# Nanobody substitutions against a Providencia nucleotidyltransferase domain protein

The target was the polymerase beta nucleotidyltransferase domain-containing protein from Providencia.

Target sequence: MAIDRQGRITTLAPVEYQAQFKQVIDDAIAHLKLSLNNRLHSIYVYGSVAKGQAVQYRSDLDLCLILTQKLNETEQRQLNEAHSYLEKTHDIVSKIDFDIGILADVIDECNQFSWGYWLKHHCRCVFGDDLSLRFAPFLPSKDIAIAVNGDFVDVLTQYIDELKNTADANKRRLIQRAAARKLLRSTNILHDNNDTSWPESLNEYAERVMALFPECKEQIHYFLQESYQPQDNTNIFISKLEHFILWLNKHYLQQQ

Starting nanobody, numbered sequentially along the chain: QLQLVESGGGLVQAGGSLRLSCTASGSTSSMGWFRQGPGKEREFVAYIIDLLGYTYYADSVKGRFTISRDNAKNTLYLQMNSLKSEDTAVYYCAAFQKGPIVQRVWGKGTRVTVSS

Computed backbone of the complex, before any changes:
């Protein structure tokens, strides 16, 4: 469980970056500074690289970029060029993802349970003024659960559409895995405000929802298998995913 | 900068009908209707998942209210029939703003008053 001794959600440990990934981070910082100049406020790493758990040639480099204002068309092209250069230069990562926020939005109080939570608990600052320092570690809450998982219907139905339009079996397996992982994390949308726990691993998400709703145990075990090694027929996977989306959304809406 | 604008509220006698509209100023992923009665917390009314062809209704409105969406106009509707005094509330539509971080957006609401 991702809870400290004061009952707050834990922050990432300040582990040393793996040396090969540190080189990618440093190169990304240098190129983004040149490409964005004074538009670039701060850069954060999240995901497996931030945790020191990245696997060479398989893991993504996940970056949050906070900009002082929206990019114009020329600045967007410069960012796209930097992105392409970095991906071509650094084959150690499978891709580089940029999540972009605008400073005014990120520091807005109405976004504390989305941007504030994300920066505080999932990100490590590698450039600029660290905005996560504006927030104390958060307590588990329904507000965070909704802010993080409220997109689950839209995201999961988009995965279904992608599966229906993807001919390559290997690509379909990757999509099935991603959808199963998103589904399991999304069960946290049913978080009760009296619950002092906060799941971190896919197994922890699964155990919590099965404890709250024993009727979903068989479905959750199915998605756990698909989250590790997808093997099922795509049409069967879609049918089971649709059914569980409807189930999860029904229970979410009943709590509203 | 997603903005939601509800319309169609008003005063209606019990047993009457109203149709609410909610127009989004930009691209949205999903939309639903919620309401807040006097001195009560905001509660779920109706929700639609267009891609799955599925609709949800609160038990208190099932059979009387119908949710629909016109994707070409990015507009959500709520047809309210057989209105009761307990349906008196401010009705809100809600949607999620597209972006790197999930954000639910609420309209300012439209008032429905059902007189006996």
């Amino acid at each position: 469980m991702a809870i400290d001794r004061q009952g707050r959600i834990t922050t990432l440990a300040p582990v040393e970056y793996q040396a090969q990934f540190k080189q990618v981070i440093d190169d990304a910082i240098a190129h983004l500074k040149l490409s964005l100049n004074n538009r670039l406020h701060s850069i954060y790493v999240y995901g497996s690289v931030a945790k020191g758990q990245a696997v060479q040639y398989r893991s993504d480099l996940d970056l949050c970029l906070i900009l002082t204002q929206k990019l114009n068309e020329t600045e967007q092209r410069q960012l796209n060029e930097a992105h392409s250069y970095l991906e071509k230069t650094h084959d150690i990562v499978s891709k580089i993802d940029f999540d972009i926020g605008i400073l005014a939005d990120v520091i807005d109080e109405c976004n504390q349970f989305s941007w504030g939570y994300w920066l505080k608990h999932h990100c490590r600052c590698v450039f600029g003024d660290d905005l996560s320092l504006r927030f104390a570690p958060f307590l588990p809450s329904k507000d965070i659960a909704i802010a993080v998982n409220g997109d689950f219907v839209d995201v999961l139905t988009q995965y279904i559409d992608e599966l229906k339009n993807t001919a390559d079996a290997n690509k379909r397996r990757l999509i099935q895995r991603a959808a199963a992982r998103k589904l399991l994390r999304s069960t946290n949308i049913l978080h009760d405000n009296n619950d002092t726990s906060w799941p971190e691993s896919l197994n922890e998400y699964a155990e919590r929802v099965m404890a709250l709703f024993p009727e979903c145990k068989e479905q959750i075990h199915y998605f756990l298998q698909e989250s590790y090694q997808p093997q099922d027929n795509t049409n069967i996977f879609i049918s089971k995913l649709e059914h569980f989306i409807l189930w999860l959304n029904k229970h979410y809406l009943q709590q509203q | 900068q997603l903005q939601l604008v509800e319309s169609g509220g008003g005063l209606v006698q019990a047993g009457g009908s109203l149709r609410l509209s909610c127009t989004a100023s930009g691209s949205t992923s999903s939309m639903g209707w919620f309401r807040q009665g006097p001195g009560k917390e905001r509660e779920f009314v109706a929700y639609i998942i267009d891609l799955l062809g599925y609709t949800y209704y609160a038990d208190s409105v099932k059979g009387r209210f119908t949710i629909s969406r016109d994707n070409a106009k990015n507009t959500l509707y709520l047809q309210m029939n057989s209105l009761k005094s307990e349906d008196t509330a401010v009705y809100y539509c809600a949607a999620f703003q597209k972006g790197p971080i999930v954000q639910r957006v609420w309209g300012k609401g439209t008032r429905v008053t059902v007189s006996s």

All structures and binding effects described here were predicted by computation, and none was measured.

## Polar contacts and the binder's long loop

According to the model, S30K+Q103D likely diminished binding greatly. In the parent, the best design so far, binder S30 hydrogen-bonded to target D154 and binder Q103 to target N111. The variant could not be placed reliably on the target, so neither substitution could be singled out. Lysine might seem a natural partner for aspartate, but it needs much more room than serine.

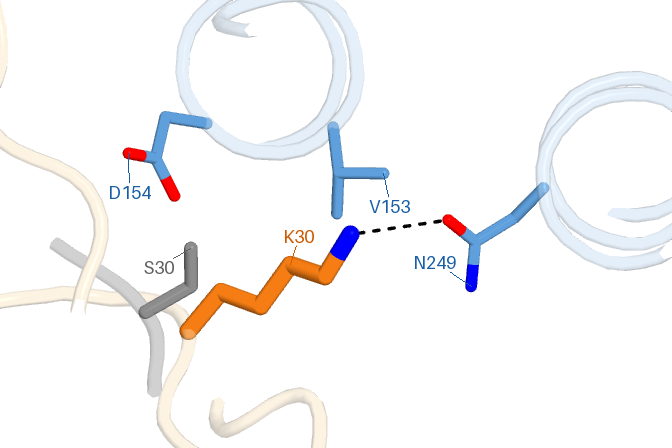
S30K beside target V153, D154 and N249, with the old side chain in gray, the new one in orange and target residues in blue. Only one of the repeated predictions is pictured each time, with dashes for its possible hydrogen bonds; the text goes by what most predictions agree on, which may be fewer bonds.

Y54H+R104S produced essentially unaltered predicted binding, and the parent was kept. Histidine lay against target L246 as tyrosine had, whereas serine gave up the arginine's hydrogen bond to target Y252. New packing of binder L52 on target I245 and binder V102 on target A147 may have offset that loss.

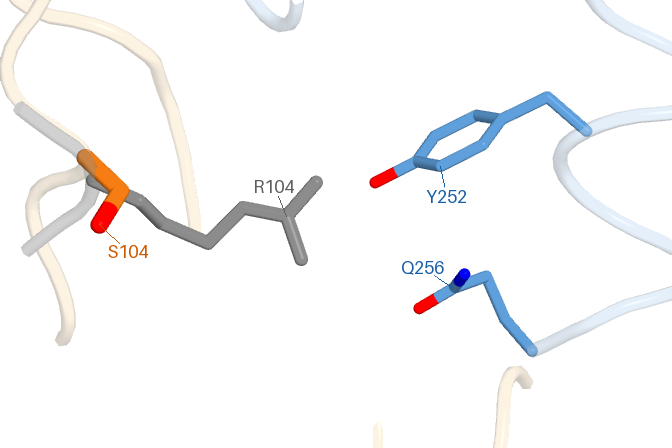
R104S with target Y252 and Q256.

Set against the parent, S30L+I49V+P100E was predicted to be a much weaker binder. The original residues had bonded to target D154, touched V153 and rested against I100 and W115, respectively. No dependable binding geometry emerged for the variant, leaving the cause unresolved.

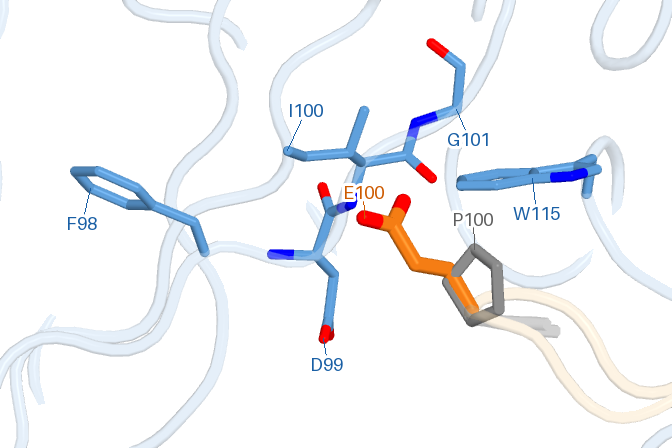
P100E, with the variant overlaid on the parent's pose, near target F98, D99, I100, G101 and W115.

## Packing against the target's helices

Y47R+Y56R likely made a poorer binder than the parent in the model. Both tyrosines had contacted target L253, and binder Y56 also lay against target L246, N249 and K250 and hydrogen-bonded to the L246 backbone. In the shifted pose, binder R47 only grazed target D154, R56 had no stable partner, and binder F44 came away from target L253 and Q256. Flexible, charged side chains probably suited this leucine-rich surface less well than aromatic rings.

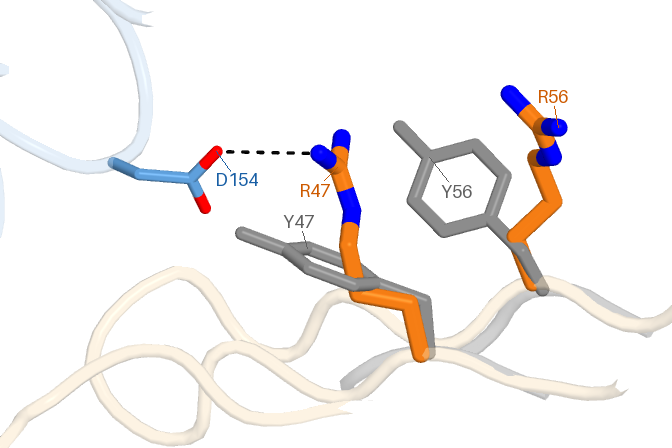
Y47R+Y56R near target D154, with the parent overlaid on the new pose.

Modelled binding after F96S moved sharply downward. The phenylalanine had covered target G150, where the absence of a side chain leaves room for a ring. Serine contacted target D154 instead, and the binder shifted, separating its F44 from target Q256 and its Y47 from target L253. The ring therefore appeared to help seat the whole nanobody.

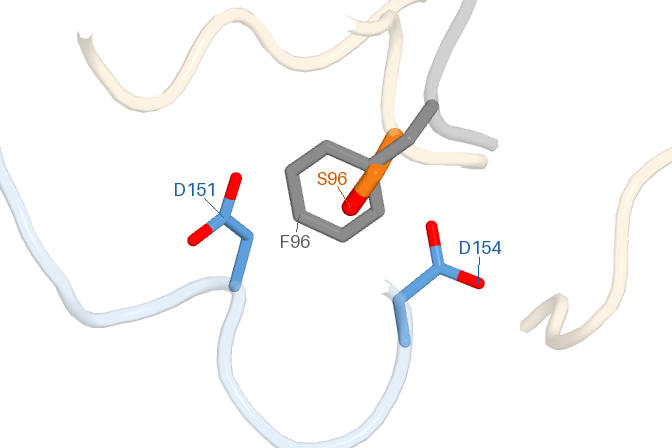
F96S near target D151 and D154, with the parent overlaid on the new pose.

For L52I, the computed verdict was strongly destabilizing for binding. Isoleucine retained the leucine's contacts with target E242 and L246 but not T157. Binder F44 also lost its packing against target Q256, and binder Q103 its bond to target N111. Because these side chains are isomers, the result suggested that shape mattered here: isoleucine branches closer to the backbone.

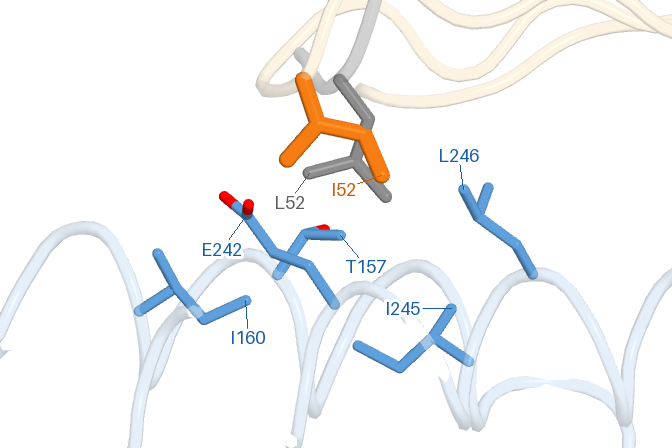
L52I among target T157, I160, E242, I245 and L246.

## The long loop at the target's aromatic and acidic residues

The model indicated that I101P likely enhanced binding, and this variant became the parent. Proline met the same target residues as isoleucine, S114, W115 and W118, so the contacts alone did not explain the gain. Proline stacks well against tryptophan and restricts the backbone, which may have held the loop in its bound shape.

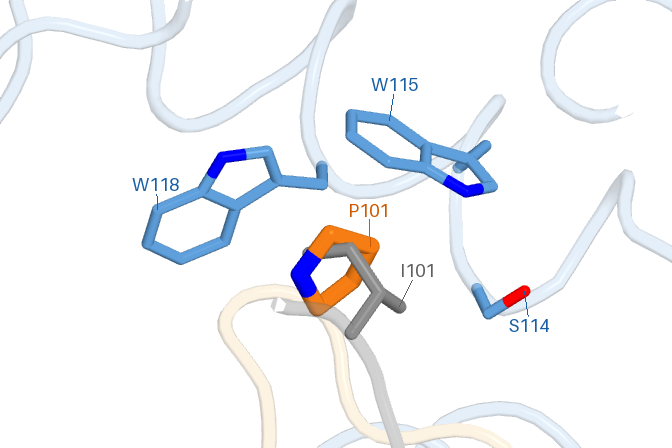
I101P with target S114, W115 and W118.

K98T left predicted binding about the same and was not retained. A glancing contact with target Q158 was exchanged for equally marginal ones with D151 and V155, consistent with neither side chain contributing much in this parent.

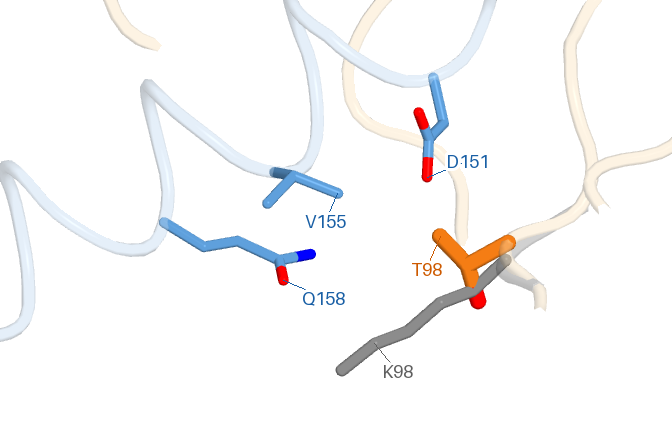
K98T with target D151, V155 and Q158.

Compared with the parent, P100N+V102H was a weaker binder in the model. Binder P100, which by then rested against target Y46, D99 and W118, gave way to an asparagine that only hydrogen-bonded to D99. Histidine kept the valine's contact with target D151 but not A147, and binder F96 lost target I146. The new polar bond apparently did not repay the lost packing, although the substitutions were not tested separately.

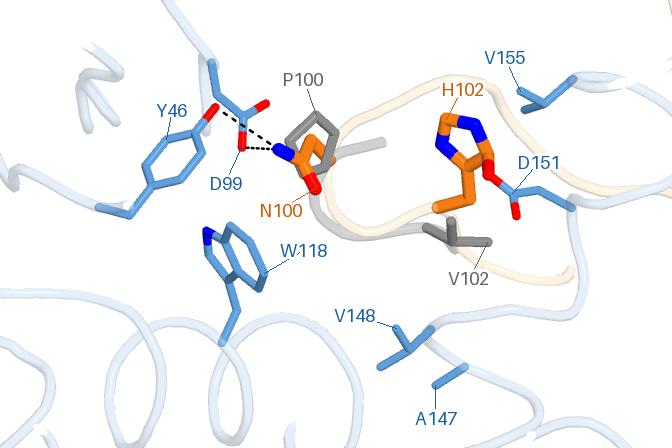
P100N+V102H with target Y46, D99, W118, A147, V148, D151 and V155.

K98N+R104L was expected to give a far poorer binder than the parent. Asparagine only brushed target D151, D154 and Q158, and leucine could not keep the arginine's hydrogen bond to target Y252. Farther away, binder F44 lost its packing on target Q256, while target L246 lost both its contact with binder L52 and its backbone bond to binder Y56. Since the earlier R104S variant had tolerated losing the bond to target Y252, that loss alone was an unlikely explanation.

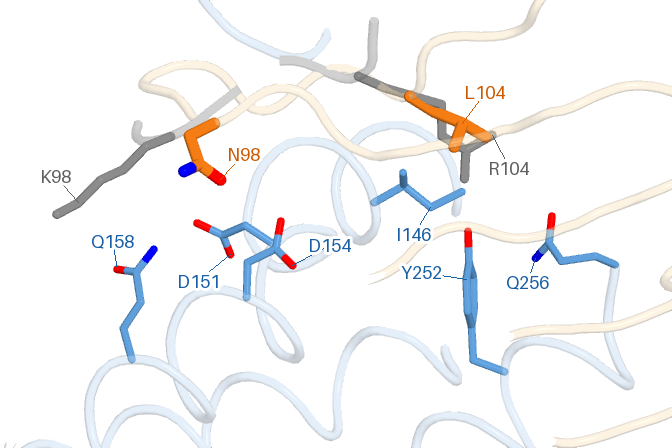
K98N+R104L with target I146, D151, D154, Q158, Y252 and Q256.

## The binder's loops around the acidic helix

Predicted binding after L51F+K98T+P100K moved upward, and all three substitutions were carried forward. Phenylalanine kept the leucine's contact with target T157 and reached farther along the helix to I160 and D161. Threonine now settled against target D151 and V155, while lysine preserved the proline's contacts with target Y46, D99 and W118. Binder S30 gained target V153, and binder S29 traded its hydrogen bond to target D154 for packing.

The larger ring and a positive charge near target D99 were both plausible contributors. K98T had been neutral alone, but its share in this combination was unknown.

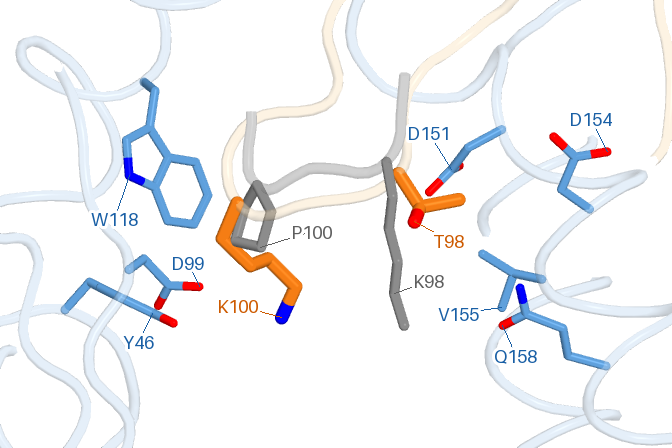
K98T+P100K with target Y46, D99, W118, D151, D154, V155 and Q158.

Q103R was computed to be destabilizing for binding. Glutamine had lightly touched target W115 in this parent, and arginine only skimmed target C110 and N111. Binder S30, F96 and K100 lost contacts with target V153, D151 and Y46, respectively. These losses may have outweighed gains elsewhere, including a hydrogen bond from binder R104 to target Q256.

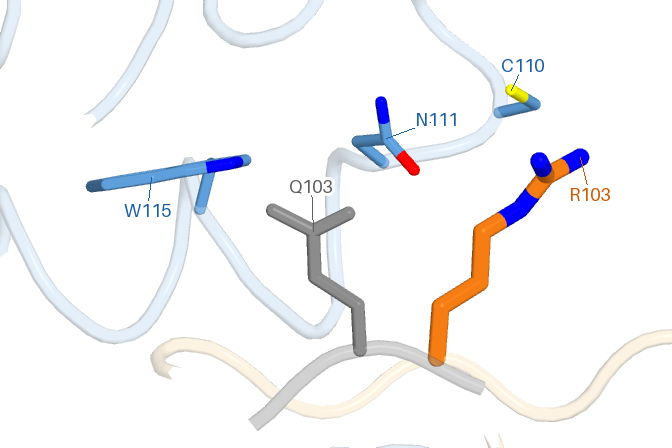
Q103R with target C110, N111 and W115.

By the model's account, S30G+V102P likely enhanced binding, and it became the parent. Glycine gave up the serine's contact with target V153 and its side-chain bond to D154, but kept the backbone bond to D154. Proline added target V148 to the valine's contact with D151. Binder K100 gained a backbone hydrogen bond to target W118, and binder Y56 and T98 gained packing against target L246 and D154, respectively. A stiffer loop could have contributed, but neither substitution was tested alone.

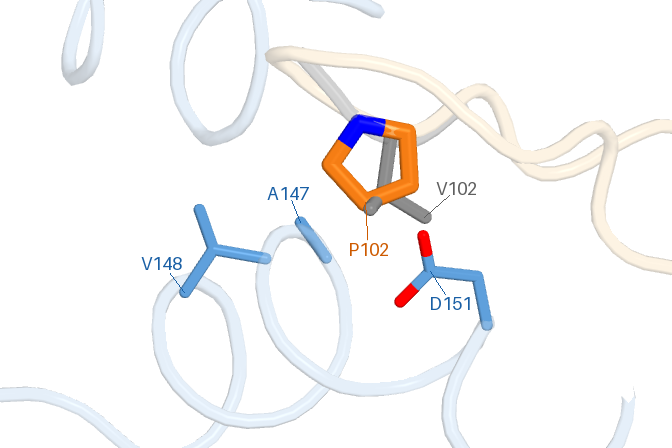
V102P with target A147, V148 and D151.

L52G+Y56H+T98G produced weaker predicted binding and was not kept. Binder G52 lost the leucine's packing against target T157, E242 and L246. Histidine retained only target L253 from the tyrosine's partners, and binder G98 merely grazed target D151 and V155, where threonine had packed. Binder F51 also moved from target T157 and I160 toward E242. Together, the smaller residues probably left the helical surface less well covered.

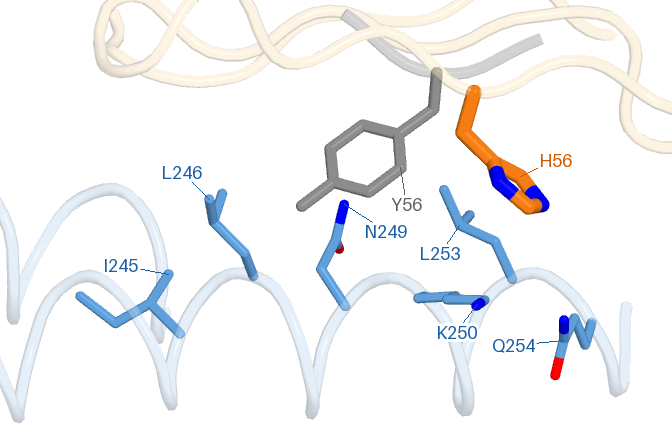
Y56H with target I245, L246, N249, K250, L253 and Q254.

## The complete interface

The best design carried S30G+L51F+K98T+P100K+I101P+V102P. It was predicted to bind far better than the starting nanobody, with a confidently modelled interface.

Final sequence: QLQLVESGGGLVQAGGSLRLSCTASGSTSGMGWFRQGPGKEREFVAYIIDFLGYTYYADSVKGRFTISRDNAKNTLYLQMNSLKSEDTAVYYCAAFQTGKPPQRVWGKGTRVTVSS

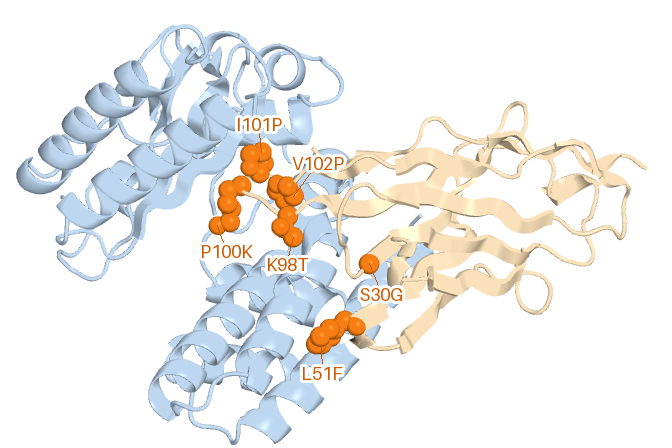
The final complex, with the target in pale blue, the binder in pale orange and side chains that differ from the start as orange spheres.

The predictions favored broad aromatic and hydrophobic coverage of the target's helices: binder F96 over target G150, binder F44, Y47 and Y56 around target L253, and leucine at binder position 52 bridging target T157 and L246. They also favored proline at binder position 101 against target W115 and W118. Binder F51 along the acidic helix, T98 near target V155, K100 near target D99, P102 against target V148 and a small residue at position 30 beside target D154 were supported only in combinations. Binder positions 54 and 104 tolerated histidine and serine together.

The predictions argued against replacing the ring at binder position 96 with serine, changing the branching at 52, or introducing arginine at 103 or jointly at 47 and 56. Overall, they favored preserving and extending packing over trading it for a new charge or hydrogen bond.